# Reading substitutions at a nanobody interface with a cysteine hydrolase

The starting design is a 116-residue nanobody (VHH) that sits against helices and neighboring loops of a cysteine hydrolase from a Chloroflexota bacterium. Every complex here is a model, and every binding outcome is a prediction drawn from those models rather than a measurement.

Target sequence: MAGELDPTRTCLLLFDTLNGYLKTQDRRLMPEFGPAVENMRLLIDAFRAEKAMIAYGIGAHRADMGMHKDIWTDTDNRLRPLAKPHWRPSVVAGQWSGQIVDELAARPEDFVVPKFRWSAFAHTYLDQALRVRGVDTLVLVGGSTDVGVAATAFSAHDLDYNLVIARDACTAHELDNHEQLMRRIFPRMARVRSTREVVAMLAR

Starting nanobody: QVQLQESGGGLVQPGGSLRLSCAASGDTSRIIAMGWYRQSPGKQRELVATISRDGDPYHVYSVKGRFTISRENAKNAWYLQMNSLKPEDTGVYYCHAFLRSGRDSWGQGTQVTVSS

Numbering runs sequentially along each chain, without an antibody numbering scheme.

In CDR1, the binder's I32 rests on target A46 and A49, and its A33 on target D45. In CDR2, T50 hydrogen-bonds to target R41, while D54 and D56 form salt bridges with target R107. Binder Y58 lies against the target's R41, D102 and E103, hydrogen-bonding to the last. From the framework, Y61 touches target R28 and K64 pairs with target D102.

CDR3 places F98 against the target's L42, R196 and V199. Binder R100 pairs with target E50, while the binder's G102 backbone and D104 side chain both engage target R196.

Each variant is built on the incumbent, meaning the best design so far, and compared with it.

## A33T + R100K

Let's begin with A33T + R100K, which is predicted to help binding. Binder T33 keeps alanine's contact with target D45 and adds a hydrogen bond to it, and the neighboring I32 now reaches D45 too. Binder K100 preserves the salt bridge that arginine made with target E50.

A small hydroxyl-bearing side chain suits an exposed carboxylate, so the new hydrogen bond is a plausible explanation. The substitutions arrive together, though, and neither can be credited alone. Both are carried forward.

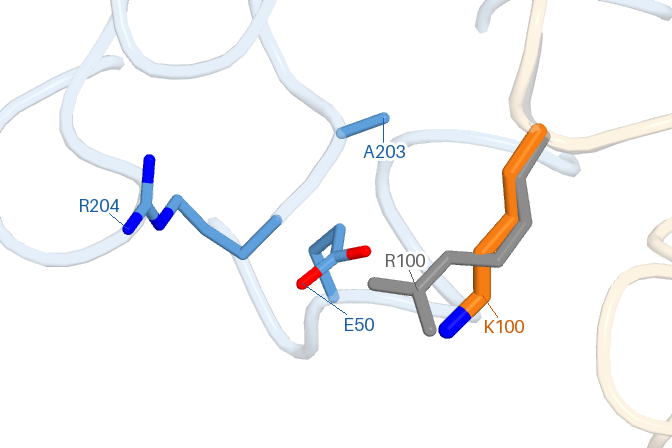
R100K near target E50, A203 and R204, with the old side chain in gray, the new one in orange and target residues in blue. Dashes in these pictures mark polar contacts in a single prediction; the text goes by what most predictions agree on, which may be fewer bonds.

## T33K

For T33K, the predicted effect on binding is strongly unfavorable. Threonine hydrogen-bonds to target D45, whereas the lysine variant has no reliable modeled pose. A positive charge beside an aspartate looks attractive on paper, but lysine is much longer and may simply not fit. The incumbent keeps T33.

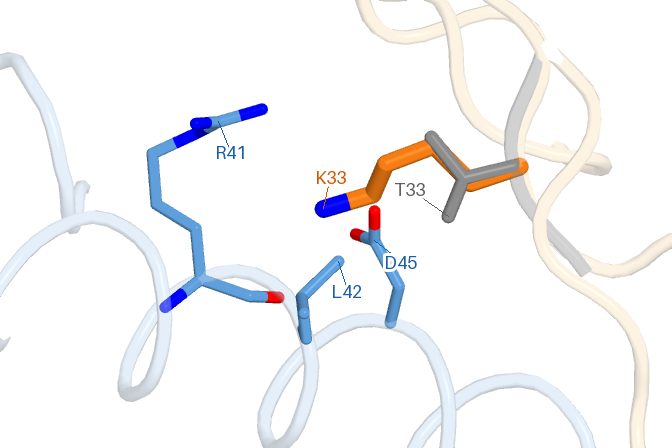
T33K laid onto the earlier design's pose, with target R41, L42 and D45.

## D54T

If D54T is built into this binder, the target is expected to find it a tighter partner. Binder position 54 gives up its salt bridge with target R107, but the threonine settles against target R48 and makes a backbone hydrogen bond to R107.

Its neighbors gain contacts too. Binder S52 now touches target D45, and binder D56 adds a salt bridge with target R48, although it also comes close to the like-charged D45. Removing one of two nearby acids may let the loop seat better, with the remaining one serving both arginines. This variant becomes the incumbent.

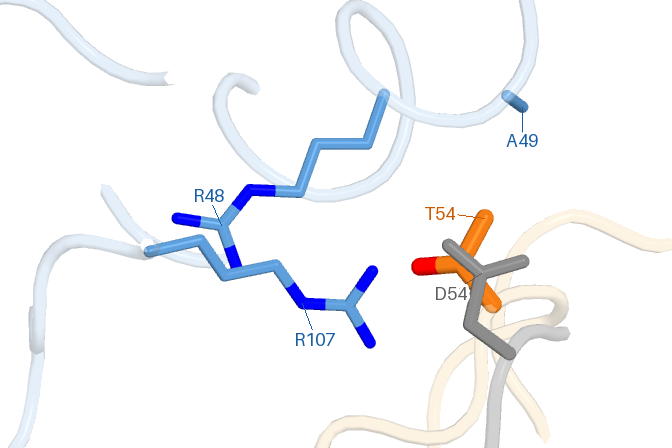
D54T with target R48, A49 and R107.

## T33E

T33E sharply weakens predicted binding. In place of threonine's hydrogen bond to target D45, the model cannot settle on a trustworthy pose. Repulsion between the carboxylates could contribute, but lysine fares badly here too. Since alanine and threonine are both accommodated, limited room is the simpler inference. T33 stays.

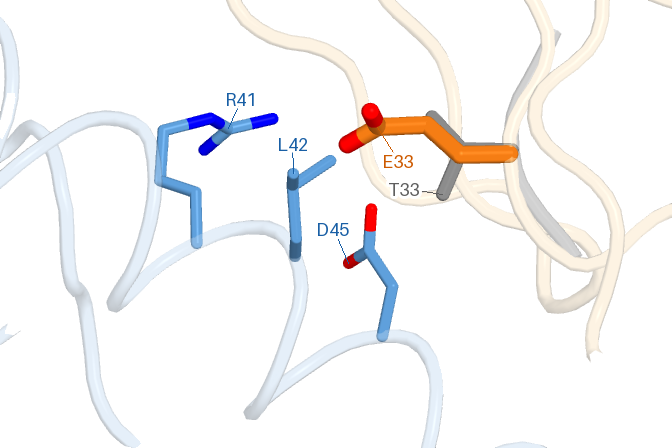
T33E superimposed on the earlier design's pose, beside target R41, L42 and D45.

## G55S + F98Y

With G55S + F98Y, modeled engagement of the target wanes drastically, and no dependable pose emerges. In the incumbent, binder G55 only grazes target R107, while F98 lies against target L42, R196 and V199.

Tyrosine could push a hydroxyl into a largely nonpolar patch, and serine could disturb a turn that relies on glycine's flexibility. The pair cannot distinguish these possibilities, and both substitutions are dropped.

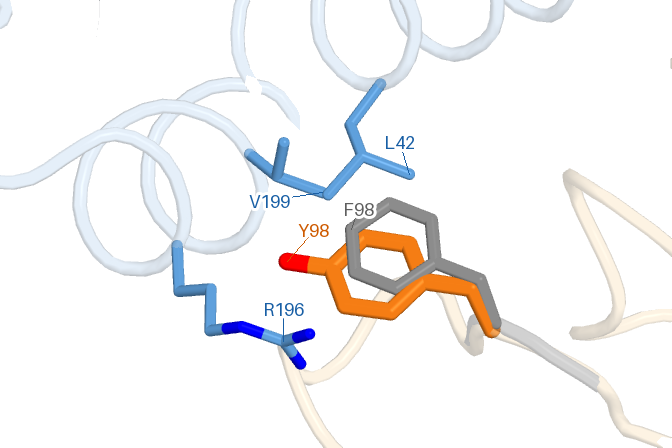
F98Y laid onto the earlier design's pose, with target L42, R196 and V199.

## D56Y + Y58N

Next is D56Y + Y58N, and predicted affinity is much worse. Binder Y56 still leans on target R107 but cannot form aspartate's salt bridges with target R48 and R107. Binder N58 hardly reaches target R41 and E103, which the tyrosine ring covered.

The contacts of binder S52 with target D45 and binder T54 with target R48 also disappear. Relief from the like charge at D45 apparently does not make up for this loosening of CDR2. The incumbent stands.

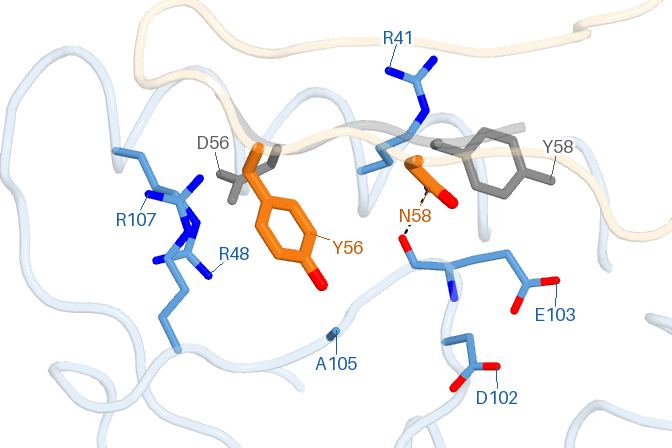
D56Y + Y58N with target R41, R48, D102, E103, A105 and R107.

## D56Q + Y58D

Let's turn to D56Q + Y58D, which is predicted to hurt binding badly. Binder Q56 touches and hydrogen-bonds to target R107, but the salt bridges are gone. Binder D58 only brushes target R41, so an acid near that arginine does not recover the ring's contacts. Binder S52 and T54 again lose their packing.

Both CDR2 pairs remove the charge at 56 and the ring at 58 together, so the cost cannot be divided between them. D56 and Y58 remain.

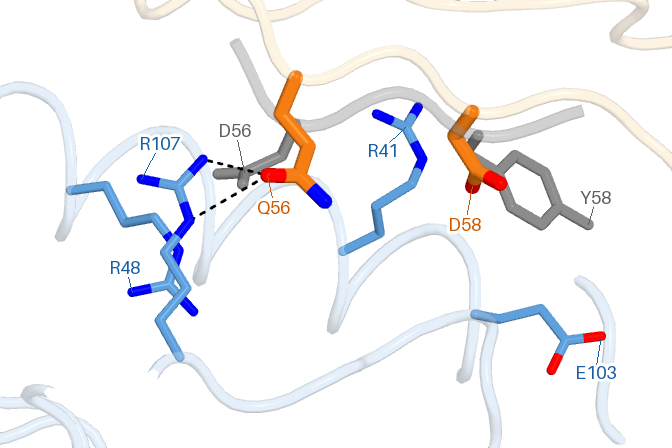
D56Q + Y58D with target R41, R48, E103 and R107.

## D104H

The predicted effect of D104H on binding is unfavorable. Binder D104 forms a salt bridge with target R196, while the mostly neutral histidine merely grazes target L42. R196 also loses its contact with binder F98 and its hydrogen bond to the binder's G102 backbone, and it ends up near the like-charged binder R103.

The aspartate seems to hold this arginine where the rest of CDR3 can use it. D104 is kept.

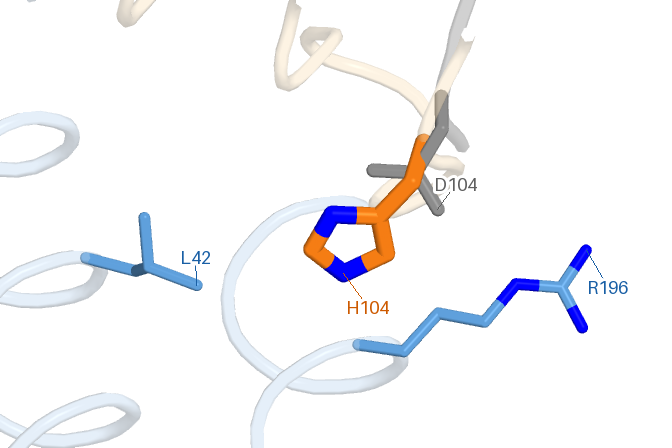
D104H with target L42 and R196.

## S52G

Put S52G into the binder, and the target is expected to find it a looser partner. Serine rests against target D45, which glycine scarcely touches. Target R48 also loses its contact with binder T54 and its salt bridge with binder D56.

These are contacts that appeared with D54T, suggesting that serine helps support that loop arrangement and glycine leaves it too flexible. The incumbent retains S52.

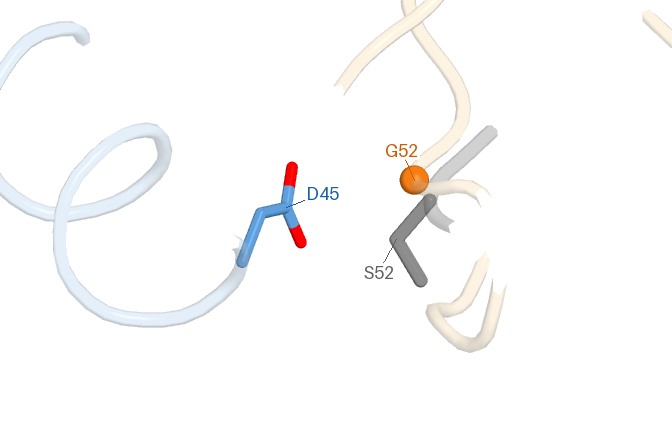
S52G beside target D45.

## I32T

I32T greatly weakens binding in the model. Binder I32 packs against target D45 and A46, whereas threonine makes only glancing contact with target D45 and A49. Both side chains are beta-branched, but threonine is smaller and polar. This stretch of helix probably needs the larger hydrocarbon surface to cover it, and I32 stays.

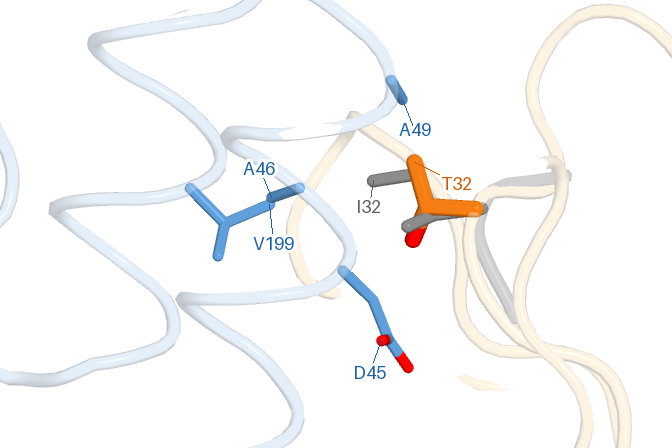
I32T with target D45, A46, A49 and V199.

## S101W

Predicted engagement of the target wanes with S101W. Binder S101 sits at the fringe of target R196 and A200, and tryptophan reaches out to target A203. Binder T33 also gains contact with target L42, and the binder's L99 backbone hydrogen-bonds to target R196.

These added contacts do not explain the decline, and they show that a busier interface need not be a better one. The substitution is discarded.

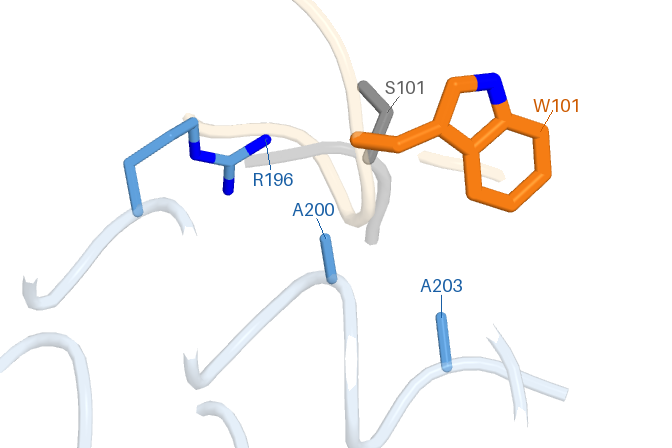
S101W with target R196, A200 and A203.

## F98A + S101D

For F98A + S101D, predicted affinity worsens severely. Binder A98 is left with faint contact to target L42 and R196, where phenylalanine covered both of those and V199. Binder D101 only skims target A200 and forms no salt bridge.

Losing the ring is the more visible change, but the aspartate may share the blame. Neither substitution is kept.

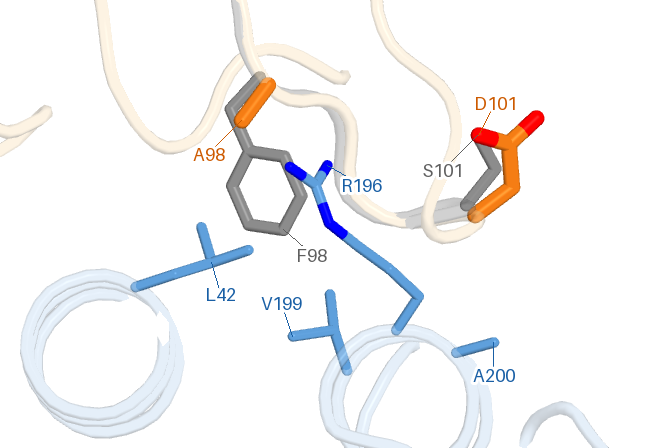
F98A + S101D with target L42, R196, V199 and A200.

## T33K + F98W

Now consider T33K + F98W, which is predicted to hurt binding heavily. It replaces the binder threonine at target D45 and the phenylalanine at target L42, R196 and V199, and no convincing pose results. T33K already has this effect alone, so the variant says little about tryptophan at 98. The incumbent is unchanged.

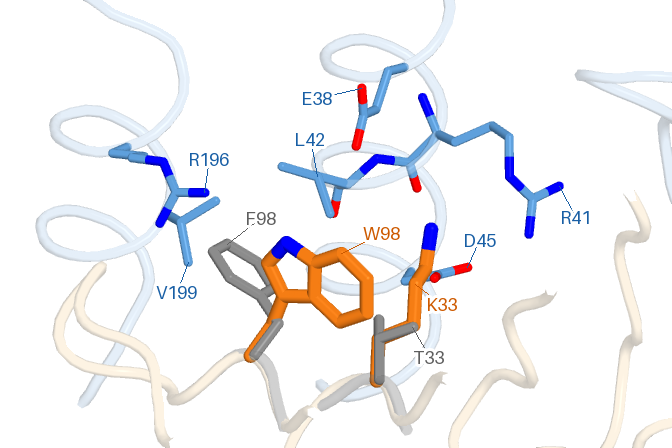
T33K + F98W placed on the earlier design's pose, with target E38, R41, L42, D45, R196 and V199.

## I32N + Y58Q

The computed effect of I32N + Y58Q on binding is very unfavorable, and the variant cannot be placed with confidence. Polar amides replace both the binder isoleucine on target D45 and A46 and the tyrosine on target R41 and E103. The result agrees with I32T, though it isolates neither position. Both substitutions are dropped.

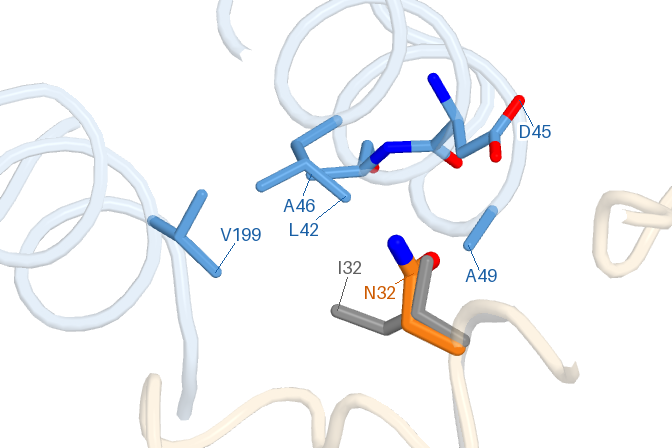
I32N laid onto the earlier design's pose, with target L42, D45, A46, A49 and V199.

## P57I

With P57I built in, the target is expected to find the binder a tighter partner. Neither proline nor isoleucine makes steady contact with the target, so contacts do not explain the gain. Binder position 57 lies between D56 and Y58, and releasing proline's backbone constraint might help them settle, but that is conjecture. This variant becomes the incumbent.

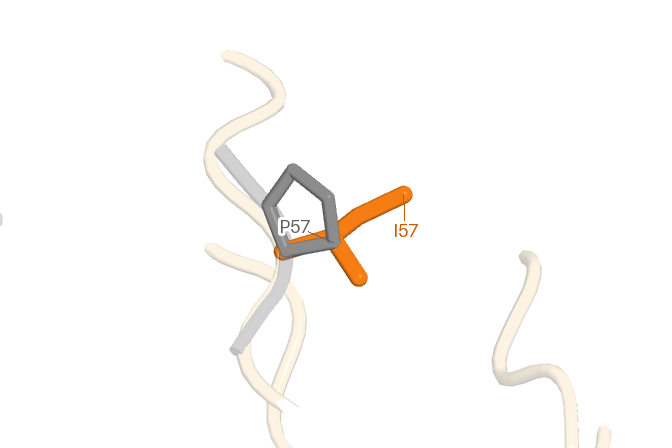
P57I, with no target residue close enough to be drawn.

## The resulting design

The best design overall carries A33T + D54T + P57I + R100K. Its modeled interface is confident, and it is predicted to bind far better than the start.

Final nanobody: QVQLQESGGGLVQPGGSLRLSCAASGDTSRIITMGWYRQSPGKQRELVATISRTGDIYHVYSVKGRFTISRENAKNAWYLQMNSLKPEDTGVYYCHAFLKSGRDSWGQGTQVTVSS

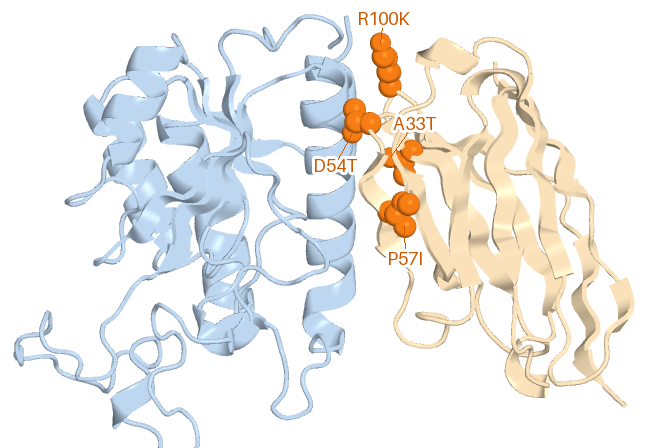
The final complex, with the target in pale blue, the binder in pale orange and side chains that differ from the start as orange spheres.

## What this target wants from a binder

Along the target helix bearing D45 and A46, the predictions favor a hydrophobic isoleucine at binder position 32, a compact hydrogen-bonding threonine at 33 and serine at 52. Around target R48 and R107, they favor neutral T54 beside acidic D56, with isoleucine over proline at 57.

Target R196 is best served by an acid at binder position 104, accompanied by the G102 backbone hydrogen bond. The best design also keeps aromatic F98 on target L42, R196 and V199, aromatic Y58 on target R41 and E103, and a positive charge at 100 facing target E50. None of those positions is changed alone, so their individual importance is less certain.

The predictions argue against long charged side chains at binder position 33, a smaller polar one at 32, glycine at 52, tryptophan at 101 and histidine at 104. They also disfavor giving up the acid at 56 and the ring at 58 together.